The target, a bacterial DUF985 domain-containing protein: MATVKEIIEWYNMQPNDAEGGYYAEVHTSDISLPDNVLPGFPPLKGGRSLYSAIYYMLPSGETSVLHRVTGDMLYHFYSGLPVEMLLLYPPGSKKEYELCVFGNILERGSHPMKMIPGGTWMGSRLLTSHVEDYAFMGVSLMPGFNPADYTIGKREELIKEYPNQADLIKKFTRDSY

The starting design, a minibinder of 76 residues: GEFEEELEEAREELAEALEEVQEEKEKFENGDYDPDDDDDPEKKAAAKEKFDEAVEDYFAQQKRLRDFLRDYRRRR

This is the structural model for those sequences.
């Protein structure tokens, strides 16, 4: 069984200071999309790449804090222990939130692949707490990651928008906001 | 060593660049650039330019980090 330190070294992973956990870039498409083919995206000088993909690793004791991107995110579980995902859907959605299990155990209610629709706040944490526990996954963004599309959730602002989910929001945000 | 210090600096500068994008995005989207709330097109254009520049800087720092990571792997 690989350790967290070995995984970081093997894949040359970097800390994600904004969100938590660790990431390594796998690829960013060389195909650029102009602004006029992406309805609902704020205009940017230089457009956006067609897609990007990373490895992401979440160690025990760290939280992937609630964050949002304009486009879709697609998560693929590769190895480790199951993750609890919290999704807060945009206003006007058929449901307000979802709490689900992301992992590679094929059983009812477990998701080895999870699509996060654009505009959805999403956070994750391991269900277990042993010091060497981790979840190792792939994340693809369509269009590719652009910091203009990326927002870290602030606890108090999210509680104002989703007051019925305040307890869950506290579990998936930093109290320094 | 010197290489490891430069790598850590590149990591820190990328994190700071991301924070700057988030700050400039917030100012532009919330209208904080125009405290008089007079819908001034020159103030809006200046705020958009700062936002675009922050995004460009982020990608410059990302490239810098990629270059250091490539060099680090060759040294291992």
């Amino acid at each position: 069984m690989a350790t967290v330190k070995e995984i970081i070294e093997w894949y040359n992973m970097q800390p994600n200071d904004a969100e938590g956990g660790y990431y390594a870039e796998v690829h960013t498409s060389d195909i650029s999309l102009p602004d006029n083919v992406l309805p609902g995206f704020p205009p940017l000088k230089g457009g956006r790449s067609l897609y990007s993909a990373i490895y992401y690793m979440l160690p025990s004791g760290e939280t992937s804090v609630l964050h949002r991107v304009t486009g879709d995110m697609l998560y693929h579980f590769y190895s480790g222990l199951p993750v609890e995902m919290l999704l807060l859907y945009p206003p006007g959605s058929k449901k307000e939130y979802e709490l689900c299990v992301f992992g590679n155990i094929l059983e009812r209610g477990s998701h080895p692949m999870k699509m996060i629709p654009g505009g959805t706040w999403m956070g994750s944490r391991l269900l277990t707490s042993h010091v060497e526990d981790y979840a190792f996954m792939g994340v693809s963004l369509m269009p590719g990651f652009n910091p203009a599309d990326y927002t870290i959730g602030k606890r108090e602002e999210l509680i104002k928008e989703y007051p019925n989910q305040a307890d869950l929001i506290k579990k998936f945000t930093r109290d320094s906001y | 060593g010197e290489f490891e210090e430069e790598l850590e600096e590149a990591r820190e500068e990328l994190a700071e660049a991301l924070e700057e994008v988030q700050e400039e995005k917030e100012k532009f989207e919330n209208g904080d650039y125009d405290p008089d709330d007079d819908d001034d097109p020159e103030k809006k254009a200046a705020a958009k330019e700062k936002f675009d520049e922050a995004v460009e800087d982020y990608f410059a720092q990302q490239k810098r980090l990629r270059d250091f990571l490539r060099d680090y792997r060759r040294r291992r």

The site centered on target residues F145 to T151, where P147 and A148 offered a small nonpolar surface on a short helix, next to the strand carrying Y150. From the binder's first helix, L18 and V21 rested against P147, while Q22 and K25 hydrogen-bonded to the nearby target backbone. From its second helix, F51, Y58 and F59 brought aromatic rings to the same stretch. Around this center lay more polar parts of the target, including N12, Q14, D17, E25 and K45.

All structures and effects on binding described here were computed, not measured. Each mutant was built on the best design so far and compared with it, and every change refers to a binder residue.

The first mutant combined Q22→W, K25→F and Q62→H, and was predicted to destabilize the complex severely. On the first helix, Q22 had hydrogen-bonded to the target backbone at P147 and Y150, and K25 to target A148 and T151. Q62, on the second, had only grazed target E25. The mutant could not be placed reliably on the target. Trading flexible hydrogen-bond donors for bulky rings is a plausible cause, though no single change could be blamed.

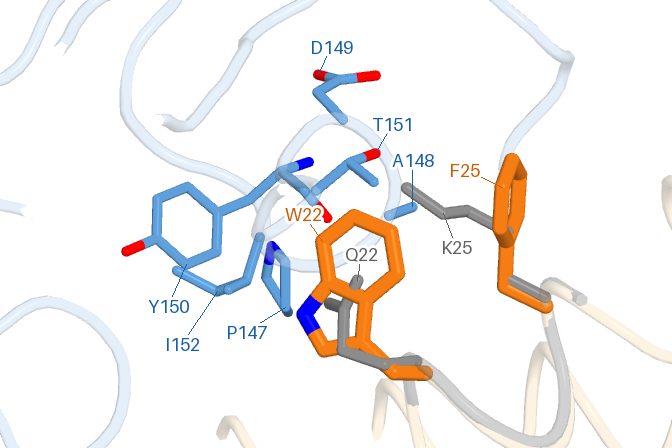
Q22→W and K25→F, overlaid on the earlier design's pose beside target P147 to I152, with old side chains in gray, new ones in orange and target residues in blue. Throughout, dashed lines are the polar contacts of just the one model drawn; only those that persist from model to model count as bonds in the text.

Our calculations indicated that L69→I was roughly neutral toward complex formation. Leucine, late in the second helix, had leaned on target Q14, and isoleucine kept that contact while also reaching N12. An added contact evidently need not improve a design, and the change was not kept.

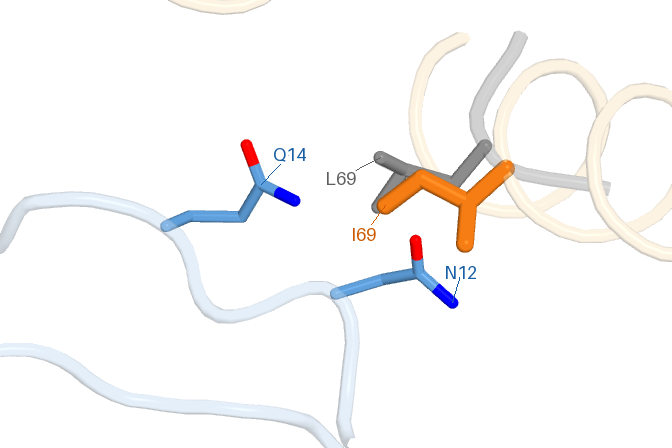
L69→I beside target N12 and Q14.

A mutant carrying L18→Y, F59→K and R66→Y was predicted to fall far short of the best design so far. Binder L18 and F59 had flanked target P147 from different helices, and R66 had formed a salt bridge with target E25. No dependable model of the new complex emerged, so crowding, a charge placed in a nonpolar patch and the lost ion pair all remained possible explanations.

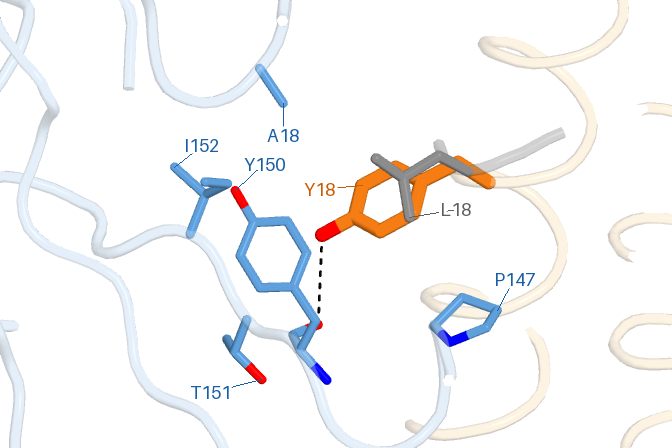
L18→Y among target A18, P147, Y150, T151 and I152.

The change A15→E left the modelled stability of the complex about the same. Like the alanine, the glutamate on the first helix touched target D17, but it also brought like charges close together. Any benefit from the longer side chain may have been offset by repulsion.

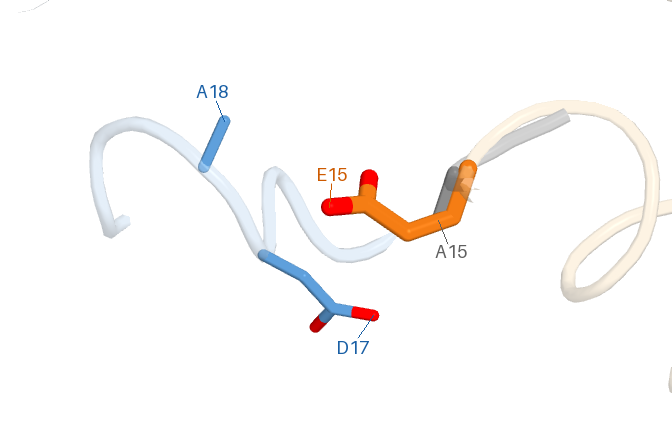
A15→E next to target D17 and A18.

According to the calculations, R11→H, L18→Y and R66→Q together neither favored nor disfavored binding. H11 lay against target Q14 and P15 without the arginine's hydrogen bond to Q14, and Q66 replaced the salt bridge to target E25 with a hydrogen bond. Y18 preserved the leucine's contacts with target P147 and Y150 and added a hydrogen bond to the Y150 backbone. Tyrosine could therefore fit here, at least in this company, which shifted suspicion for the earlier loss toward F59→K or R66→Y.

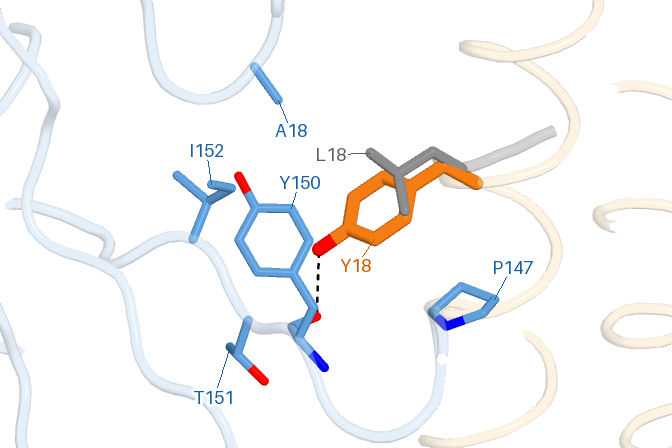
L18→Y with target A18, P147 and Y150 to I152.

With E56→A, the binder was expected to perform about as well as the best design so far. The change removed a salt bridge between the second helix and target K45, and alanine made no lasting contact in its place. Exposed ion pairs often contribute little, because water solvates the separated charges well, and that may have applied here.

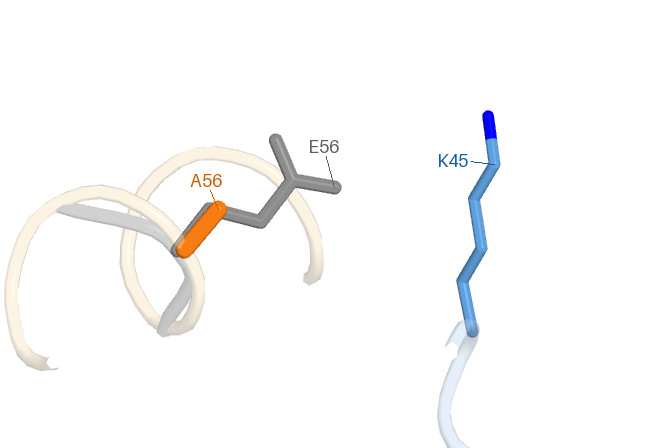
E56→A near target K45.

The predicted outcome of Q22→L, F51→Y and R76→L was a much less stable complex. Binder F51 had rested on target A148, while R76, at the end of the chain, had no steady partner. The mutant's position on the target was too uncertain to read new contacts. Leucine cannot make the side-chain hydrogen bonds that Q22 had offered the target backbone, so that change was a suspect, although the added hydroxyl at position 51 could also have mattered.

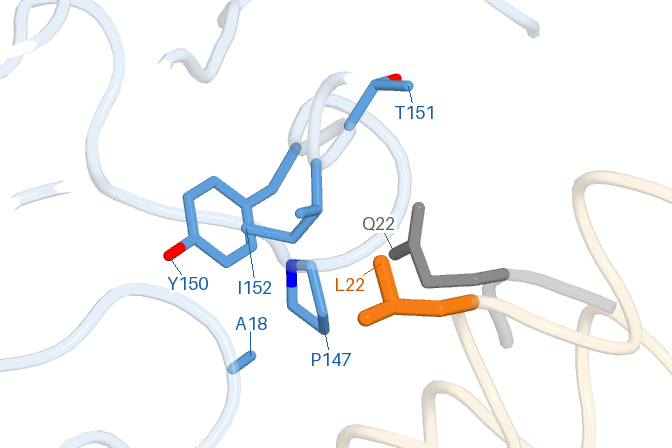
Q22→L among target A18, P147, Y150, T151 and I152.

Our calculations found R66→K essentially neutral toward complex formation. Lysine retained the salt bridge with target E25 and also lay against that residue. One long, positively charged side chain apparently served as well as another.

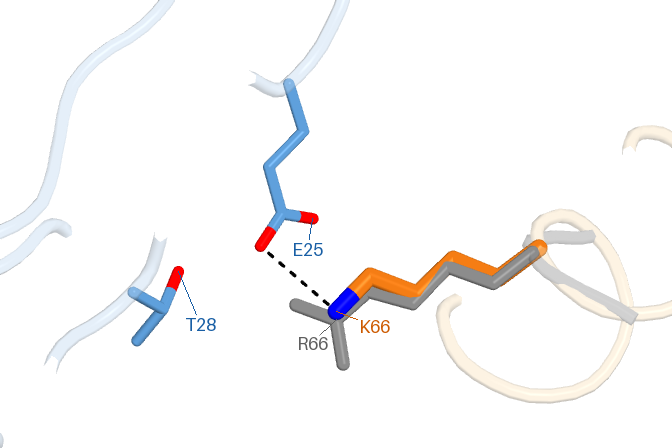
R66→K with target E25 and T28.

The set E56→Q, Y58→E and R66→K was predicted to underperform the best design so far by a wide margin. It gave no trustworthy binding arrangement, but earlier mutants narrowed down the cause: R66→K alone had been neutral, as had removing the E56 salt bridge. That left Y58→E as the likeliest source. The binder's tyrosine had covered target F145 and P147, a nonpolar surface that would poorly repay a carboxylate for shedding its water.

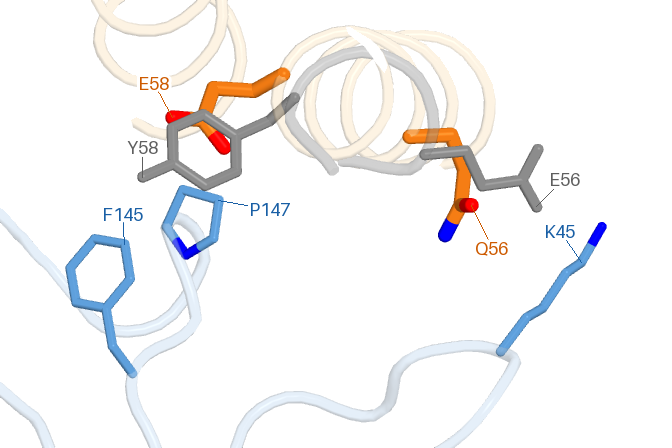
Y58→E and E56→Q with target K45, F145 and P147.

The change R76→N left the computed stability of the complex practically unchanged. Neither residue at this terminal loop position held a steady contact with the target, so there was probably little to gain or lose. The starting sequence remained the best design so far.

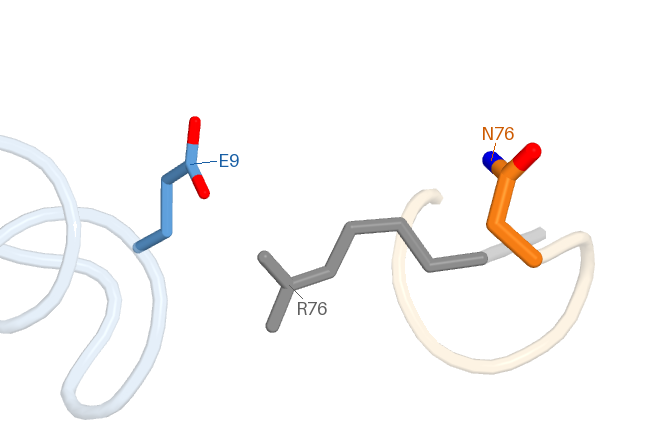
R76→N and target E9.

Our calculations indicated that A15→L favored complex formation. Where alanine had touched only target D17, leucine reached both D17 and A18. Nearby, binder L7 settled against target Q14, and R11 exchanged its hydrogen bond to Q14 for a salt bridge with D17, while binder K25 lost its bond to target T151. Since glutamate had brought no gain here, the benefit seemed to come from added bulk without a negative charge. A15→L was carried forward.

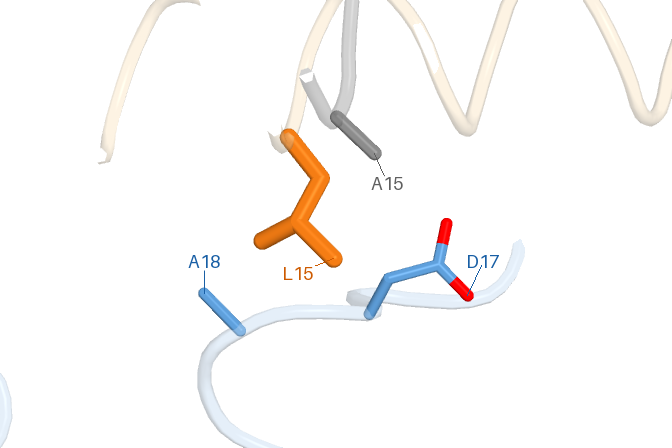
A15→L next to target D17 and A18.

Set against this new best design, the combination of E29→D, Y58→W and F59→L was predicted to do worse. W58 still covered target F145 and P147, but L59 only brushed N146, whereas phenylalanine had pressed against both N146 and P147. D29 gave up a marginal contact with target P42. Binder V55 gained contacts with target L44 and A148, but Q22, K25 and F51 each lost some of theirs. A looser fit around the target's proline may explain the result, though the changes were not tested separately.

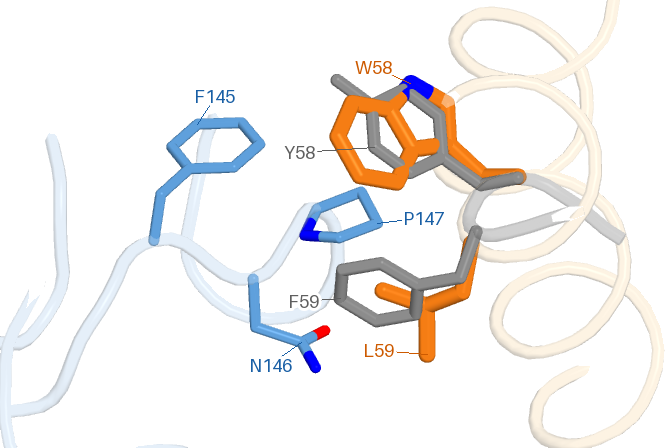
Y58→W and F59→L beside target F145, N146 and P147.

Together, L14→I, L18→K and R66→V strongly destabilized the modelled complex. Binder L14 had scarcely reached target Y23, and R66 had paired with target E25, an ion pair already replaced without harm in another mutant. With no reliable structure to inspect, the cause could only be inferred. L18→K stood out because it put a charge against target P147 and Y150, where uncharged leucine and tyrosine had both fitted.

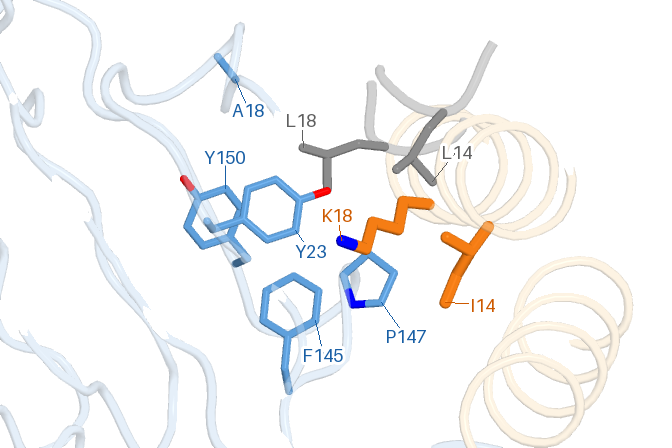
L18→K and L14→I among target A18, Y23, F145, P147 and Y150.

In our calculations, the mutant with L7→Y, K25→R and K63→R favored binding. R25 kept the lysine's packing and backbone hydrogen bond at target A148, and also bonded to T151 and the backbone of Y150. Arginine's broad guanidinium group is well suited to bridging neighboring oxygen atoms in this way. Y7 lay on target P15, whereas leucine had touched Q14, and position 63 had no steady contact before or after.

Elsewhere, binder F28, Q62 and L65 gained contacts with target P43, Y23 and Q14, respectively, and Q22 lost its bond to P147. The contacts made K25→R an attractive explanation, but the gain belonged to the set, and all three changes were carried forward.

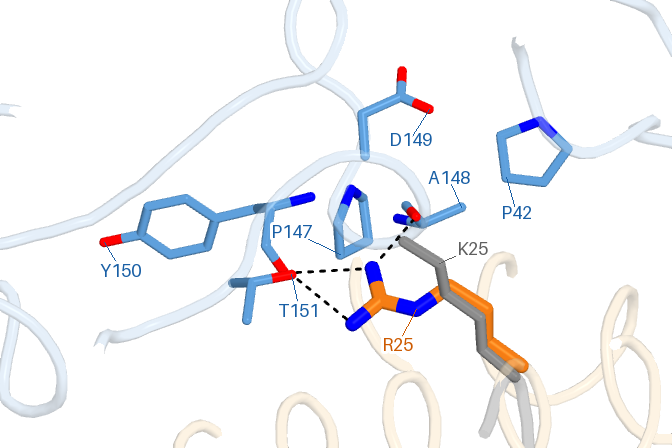
K25→R with target P42 and P147 to T151.

The set Q22→M, D52→Q and F59→W was predicted to underperform the best design so far. M22 lay against target Y150 and T151 but could not keep the glutamine's hydrogen bond to the Y150 backbone. On the second helix, Q52 retained the aspartate's bond to the target backbone at K45 and added another at P43, while W59 extended the phenylalanine's reach to target F145. Farther along, binder L65 lost touch with target Q14, as did R66 and R70 with N12. The added contacts apparently did not make up for those lost.

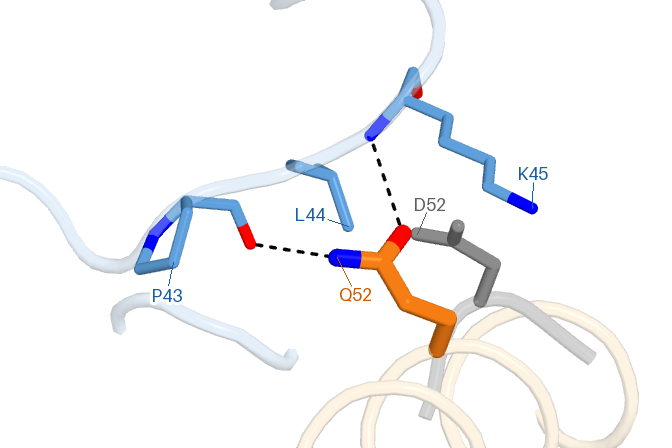
D52→Q beside target P43, L44 and K45.

The computed effect of Y7→V, R66→S and L69→W was to destabilize the complex. The short valine lost the tyrosine's contact with target P15. W69 spread from target Q14 onto M13 and P15 and bonded to the M13 backbone, while S66 bonded to Q14 in place of the link from its own backbone to target N12. Binder L65, R70 and R73 lost contacts in the same region, although R73 found the backbone of target E9. The large indole may have displaced its neighbors, or the loss at position 7 may have mattered more.

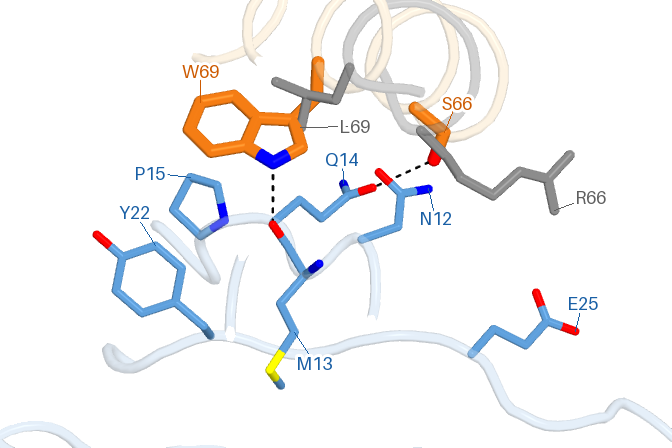
L69→W and R66→S with target N12 to P15, Y22 and E25.

Our calculations indicated that Q22→M on its own strongly disfavored complex formation. Methionine touched target T151 but gave up the hydrogen bond to the Y150 backbone, and the bonds from binder Q62 to target Y23 and from R66 to target N12 disappeared too. This suggested that the glutamine's amide helped seat the whole binder, consistent with the poor predictions for mutants carrying tryptophan or leucine there. Methionine had cost less alongside D52→Q and F59→W, so those changes may have partly compensated for it.

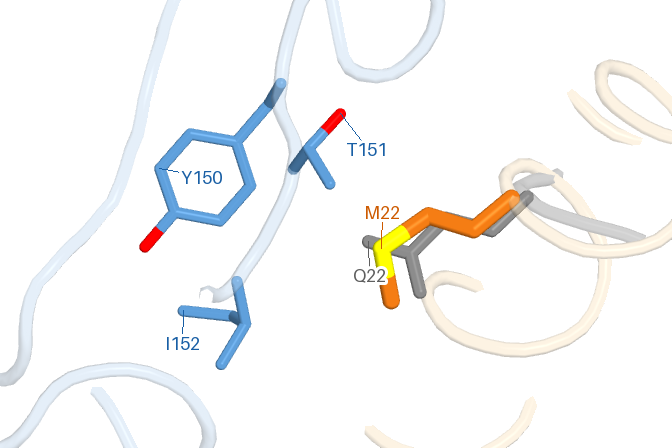
Q22→M beside target Y150, T151 and I152.

The best design overall carried L7→Y, A15→L, K25→R and K63→R. It was predicted to bind far better than the starting design, and its interface was modelled with confidence.

Its sequence: GEFEEEYEEAREELLEALEEVQEEREKFENGDYDPDDDDDPEKKAAAKEKFDEAVEDYFAQQRRLRDFLRDYRRRR

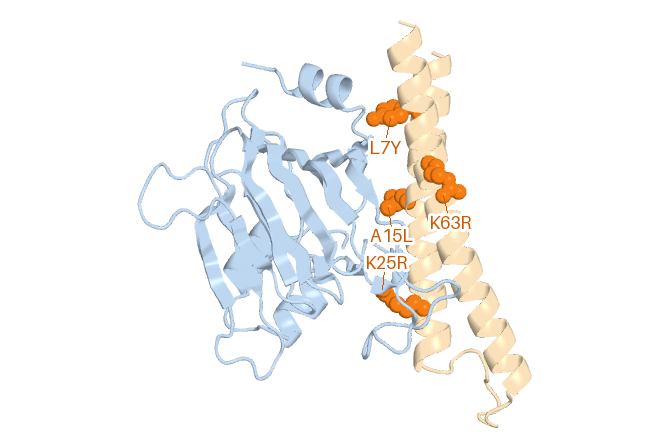
The whole final complex, with the target in pale blue, the binder in pale orange and the side chains from L7→Y, A15→L, K25→R and K63→R as orange spheres.

For this target, the predictions favor a binder that surrounds P147 and A148 with uncharged, largely nonpolar side chains: L18 and V21 on the first helix, and the aromatic F51, Y58 and F59 on the second. Beside that patch, they favor hydrogen-bond donors facing the target backbone around A148 and Y150. Glutamine at binder position 22 has the clearest support, while arginine at 25 was favored as part of a set that also placed tyrosine 7 on target P15. At binder position 15, leucine is preferred over alanine or glutamate against target D17 and A18.

The predictions argue against replacing binder Q22 with a hydrophobic residue. Less directly, since the evidence comes from combined changes, they also argue against a charge at position 18, 58 or 59, or a smaller side chain at 59. Binder positions 56, 66, 69 and 76 each tolerated a single change without gain, so the models put more weight on the nonpolar center and its neighboring backbone hydrogen bonds than on the salt bridges to target E25 and K45.